Interviewer: The target is arsenate reductase from Hymenobacter, and the site mixes small nonpolar side chains on a helix with polar, charged loops. How can a minibinder suit both kinds of surface?

Target: MKAEMKILVLCTGNSCRSQMLHGYLQQLIPAAQVYSAGVETHGLNPRAVQVMAEDGVDISRHTSNLATEYAAVPFDYVLTVCDHARETCPVLPGAATARRLHHSFPDPAQATGSEADILEAFRATRNQIRAYATDFSRTYRPQPGHTAA

Starting binder: NSRLLKAFLMTFRGNELDVLVFEDRILFFVMYRLENGRIDQGMARIAKKKYLREIEKAKTDEEIREILLRVLRENEREIFEAALRDFERSRR

This is the structural model for those sequences.
Amino acid sequence: MKAEMKILVLCTGNSCRSQMLHGYLQQLIPAAQVYSAGVETHGLNPRAVQVMAEDGVDISRHTSNLATEYAAVPFDYVLTVCDHARETCPVLPGAATARRLHHSFPDPAQATGSEADILEAFRATRNQIRAYATDFSRTYRPQPGHTAA
Amino acid sequence: NSRLLKAFLMTFRGNELDVLVFEDRILFFVMYRLENGRIDQGMARIAKKKYLREIEKAKTDEEIREILLRVLRENEREIFEAALRDFERSRR
Repeated sequence: MKAEMKILVLCTGNSCRSQMLHGYLQQLIPAAQVYSAGVETHGLNPRAVQVMAEDGVDISRHTSNLATEYAAVPFDYVLTVCDHARETCPVLPGAATARRLHHSFPDPAQATGSEADILEAFRATRNQIRAYATDFSRTYRPQPGHTAA
Repeated sequence: NSRLLKAFLMTFRGNELDVLVFEDRILFFVMYRLENGRIDQGMARIAKKKYLREIEKAKTDEEIREILLRVLRENEREIFEAALRDFERSRR
């Protein structure tokens, strides 16, 4: 019998994009064990927390973690959300057989302008990530005979 | 349910903060400026019902801001120590 699906989401700093995708995947696939990490750690971004909460997803208890902290976890999927993370992620022994997927999302932390402009950039990236997570949840759900709670 | 009510940018004793007010808690993100110019944050959580009830009764953003300033004054050590621990953890 197969264990619960384990998903690693990676970006550079584990502060915005990987945290948003982590939140949506955990909500959409409650039976999965979702992790997120970075090649660096920049701390959880308050604007990411804000825009996710606007859409009913609470990520405020998430932490910013290094990918190497999860080296031994037997991941089924590794999802990279920026080119830098895909290119620079260290080899993780536990992910040797993981299916690797990549989708580069806009970096909302690079947005400039008024606070309203910056928040709109976060919302736009959030919406793209939500759409991606929704598609992922429909395509890569647990195996037949495995009931999600 | 834990709905986001309001968000503020605030300054308190030389510290810059993003403050998120939820129905059941207040999140204080303290900004730390790194040598390379990047800004990282550390987070503290306050969930004391007396403040949440006052915020619930407030009629304007300015009233909420004044309540948040009092939360910062009355809980300064708790908030800034928790935020610093969170910031230091994320730098590992």

Designer: The starting binder lays its strands across both the helix, around target P46 to A53, and the loops near H42 and S60. All structures and binding changes here are a model's predictions, not observations.

Interviewer: What happens with R25L, on the binder's third strand?

Designer: The mutant ranks far worse. R25 forms a salt bridge with target D58, which leucine cannot do. The mutant has no reliable docking position, so that lost pairing is only an inferred cause.

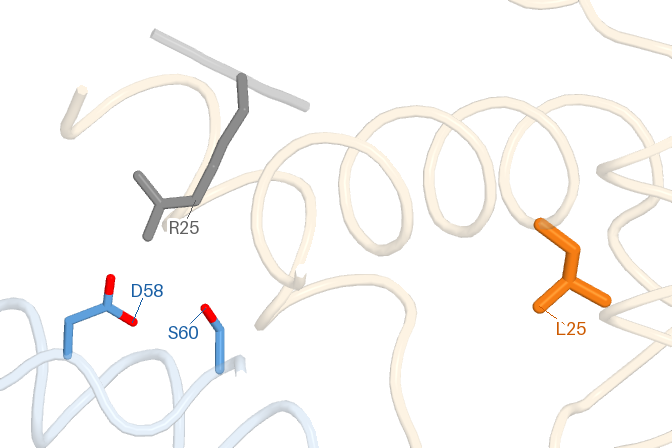
R25L is overlaid on the earlier pose near target D58 and S60, with the old side chain gray, the new one orange and target residues blue. Dashes in these pictures mark polar contacts in a single prediction; the discussion ignores those that don't recur across predictions.

Interviewer: And R45Q, on the fourth strand?

Designer: Predicted affinity decreases sharply. Binder R45 hydrogen-bonds to the backbone of target S60, although it sits near the positive R61. Glutamine removes that charge repulsion but may be too short for the bond. Its placement is too uncertain to tell.

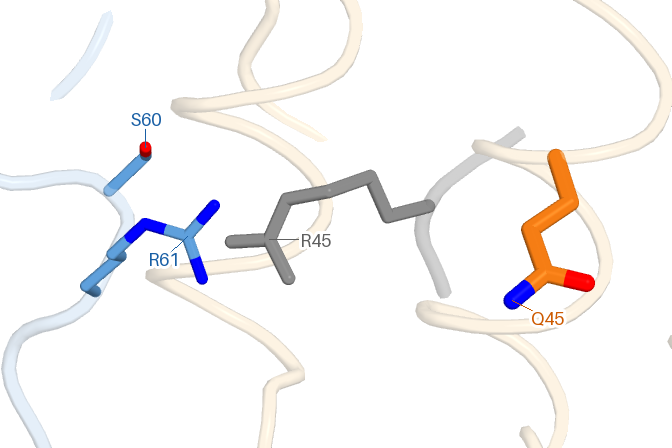
R45Q is overlaid on the earlier pose beside target S60 and R61.

Interviewer: What about L4D, in the binder's opening loop?

Designer: It ranks far worse, with no dependable model of the complex. L4 rests against Q50 and A53 on the target helix. Aspartate probably pays to shed water there without finding a positive partner.

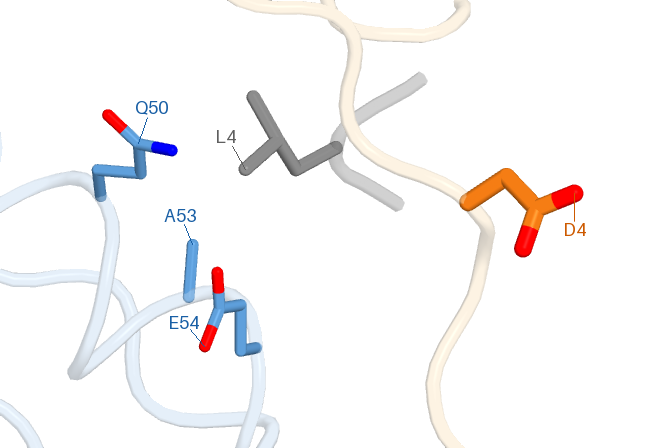
L4D is superimposed on the earlier pose near target Q50, A53 and E54.

Interviewer: How does M43R fare, on the fourth strand?

Designer: It ranks better and becomes the current lead. Methionine only grazes target S60, whereas arginine packs against L44 and hydrogen-bonds to the backbone of S60 and H62. A long side chain tipped with hydrogen-bond donors plausibly suits a loop with available carbonyl oxygens.

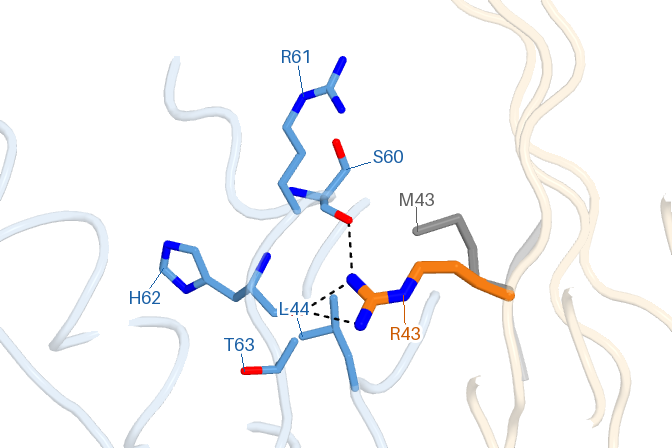
M43R is shown with target L44 and S60 through T63.

Interviewer: Suppose that position takes R43T.

Designer: Predicted affinity falls far below the current lead's, and the binding arrangement becomes uncertain. Threonine is short and branched, so it likely cannot reach L44 or the loop backbone as arginine does.

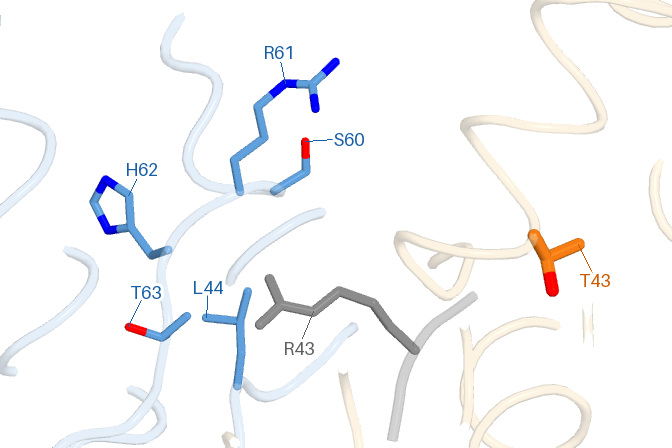
R43T is overlaid on the earlier pose near target L44 and S60 through T63.

Interviewer: What does R38Q do, on the same strand?

Designer: That mutant ranks far worse. Binder R38 both packs against and hydrogen-bonds to target H42. Glutamine is polar too, but may lack the length and broad, flat tip to do both. No trustworthy pose is available to check this.

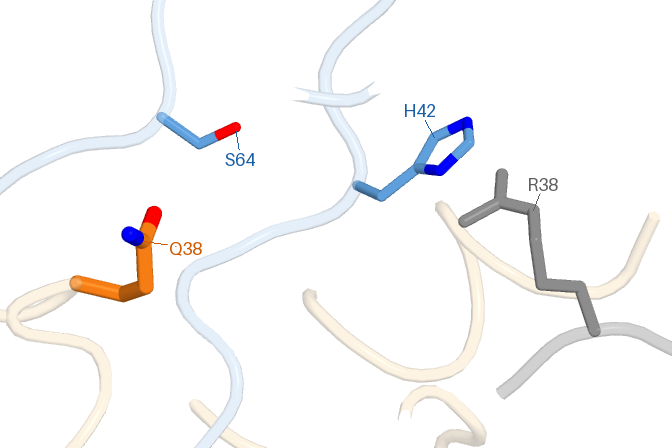
R38Q is superimposed on the earlier pose near target H42 and S64.

Interviewer: And R43H?

Designer: It ranks about the same, so the current lead keeps arginine. Histidine loses the backbone hydrogen bonds and only brushes target L44 and S60. Meanwhile, binder D18 gains a salt bridge with target R47, which may compensate. Arginine's bonds are evidently not indispensable in this model.

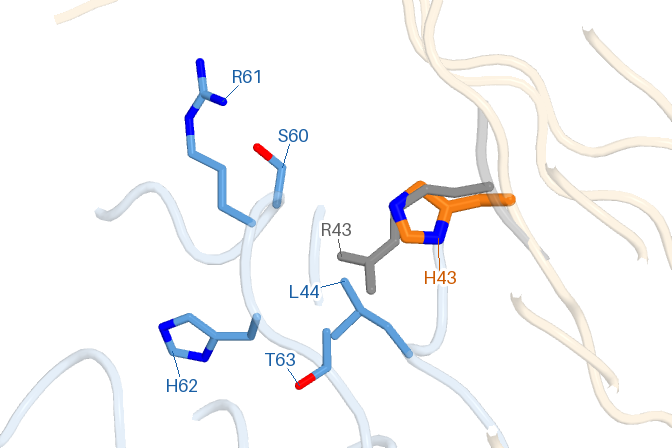
R43H is shown beside target L44 and S60 through T63.

Interviewer: What comes of D18M, on the second strand?

Designer: Predicted affinity increases greatly, and the current lead now carries M18 with R43. Aspartate packs only against target P46, while methionine extends along P46, R47 and Q50. Even charged and polar residues have nonpolar stems, and a flexible, uncharged chain can probably cover them without the cost of burying a carboxylate.

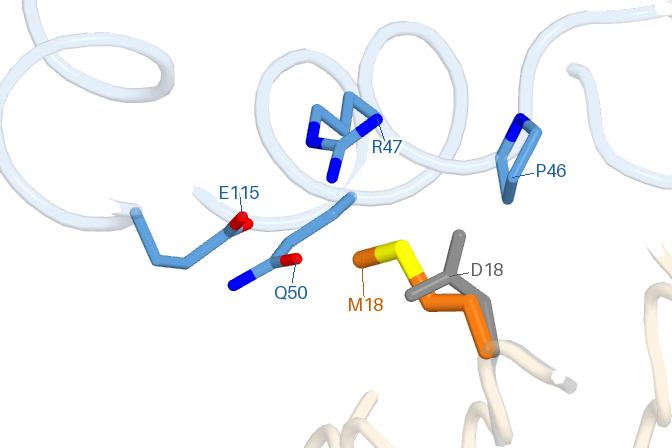
D18M is shown with target P46, R47, Q50 and E115.

Interviewer: How about R25H?

Designer: It ranks far worse. In the current lead, R25 pairs with target D58 and hydrogen-bonds to S60, despite the nearby positive R61. Histidine, shorter and mostly neutral, keeps only faint contact with S60. Together with the leucine result, this suggests the position needs both reach and positive charge.

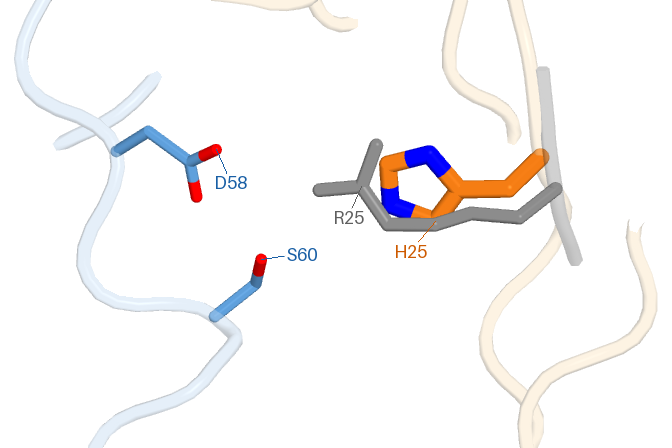
R25H is shown next to target D58 and S60.

Interviewer: What follows from A7I, on the first strand?

Designer: A large decrease in predicted affinity. Binder A7 hardly meets target Q50, but light contact need not mean spare room. Isoleucine may crowd the helix or neighboring binder residues, though the model cannot place this mutant with confidence.

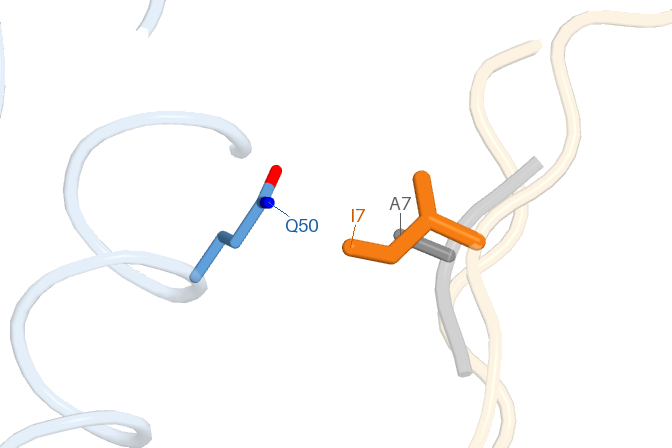
A7I is overlaid on the earlier pose near target Q50.

Interviewer: Where does R43W land?

Designer: It ranks far worse, without a settled binding mode. It gives up arginine's bonds to the backbone of target S60 and H62, but so does histidine, which is tolerated in an earlier lead. Shape may matter more: tryptophan could be too bulky and threonine too stubby, while methionine, histidine and arginine fit.

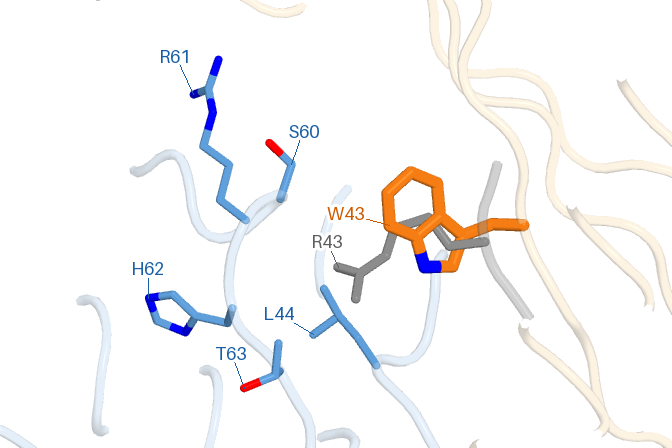
R43W is superimposed on the earlier pose near target L44 and S60 through T63.

Interviewer: And D40S, on the fourth strand?

Designer: Predicted affinity decreases. Aspartate packs against target H42, while serine instead hydrogen-bonds to its backbone, and binder R38 gains a salt bridge with target E40. Those new bonds may not repay the lost packing, but the contacts alone do not settle why.

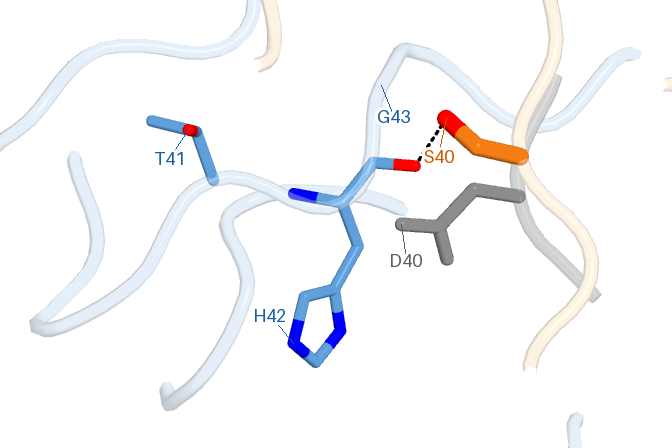
D40S is shown with target T41, H42 and G43.

Interviewer: What is the result of V71T, in the binder's second helix?

Designer: The mutant ranks better, and T71 joins the current lead. Threonine swaps a methyl group for a hydroxyl while keeping a similar shape. Neither residue touches the target consistently, so the contacts do not explain the gain.

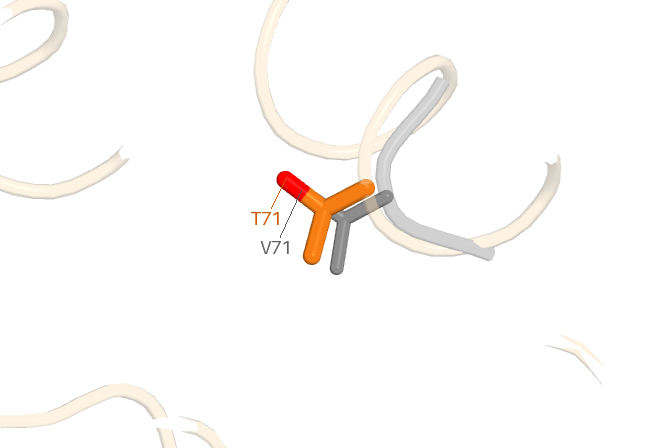
V71T is shown with no target residue close enough to draw.

Interviewer: How does F29R do, on the third strand?

Designer: It ranks far worse. The ring of binder F29 lies against target P46, a favorable nonpolar pairing. Arginine would bring a charge onto that surface, near the positive R47. That remains an inference, because the mutant's pose is unreliable.

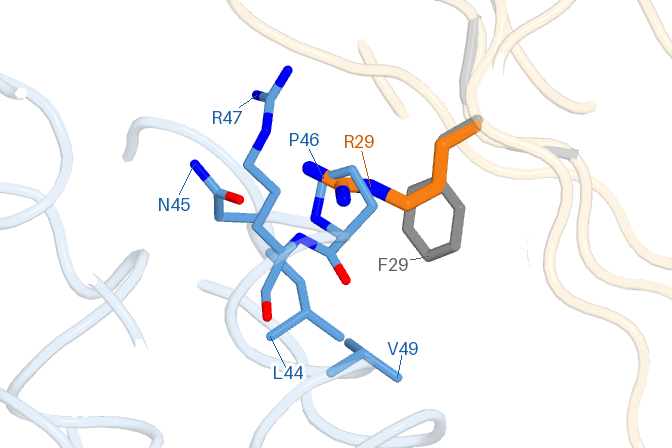
F29R is overlaid on the earlier pose near target L44 through R47 and V49.

Interviewer: And L4F?

Designer: Predicted affinity is essentially unchanged, so leucine stays. Phenylalanine keeps the packing against target Q50 and A53 and also reaches E54, without clear benefit. Given the aspartate result, nonpolar character seems to matter more here than added size.

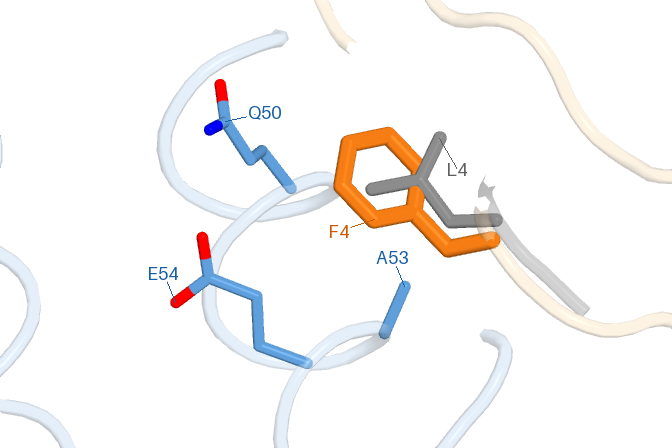
L4F is shown with target Q50, A53 and E54.

Interviewer: Which design comes out best overall?

Designer: The one combining M43R, D18M and V71T. It ranks far better than the start, and its interface is predicted with confidence.

Its sequence is: NSRLLKAFLMTFRGNELMVLVFEDRILFFVMYRLENGRIDQGRARIAKKKYLREIEKAKTDEEIREILLRTLRENEREIFEAALRDFERSRR

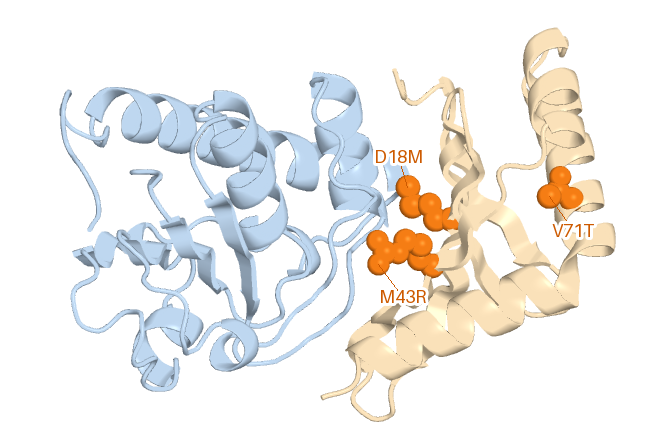
The whole complex shows the target in pale blue and the binder in pale orange, with side chains changed from the start as orange spheres.

Interviewer: So what does this target want from a binder?

Designer: Against the target helix, the predictions favor nonpolar side chains: leucine or phenylalanine at binder position 4, methionine at 18 and phenylalanine at 29, with a small alanine at 7. Binder L20 and F22 also cover that helix, though neither is varied here.

At the target loops, they favor long, positive side chains: binder R25 for D58, and R43 for the backbone of S60 and H62, with histidine a comparable option at 43 while D18 is present. Binder R38 and D40 are favored against target H42. So is arginine at 45 beside the S60 loop, although its early hydrogen bond is absent from the best design. Threonine is preferred at 71 for reasons that remain unclear.

The predictions disfavor aspartate at 4, arginine at 29, added bulk at 7, threonine or tryptophan at 43, and shorter, neutral replacements for the arginines at 25, 38 and 45.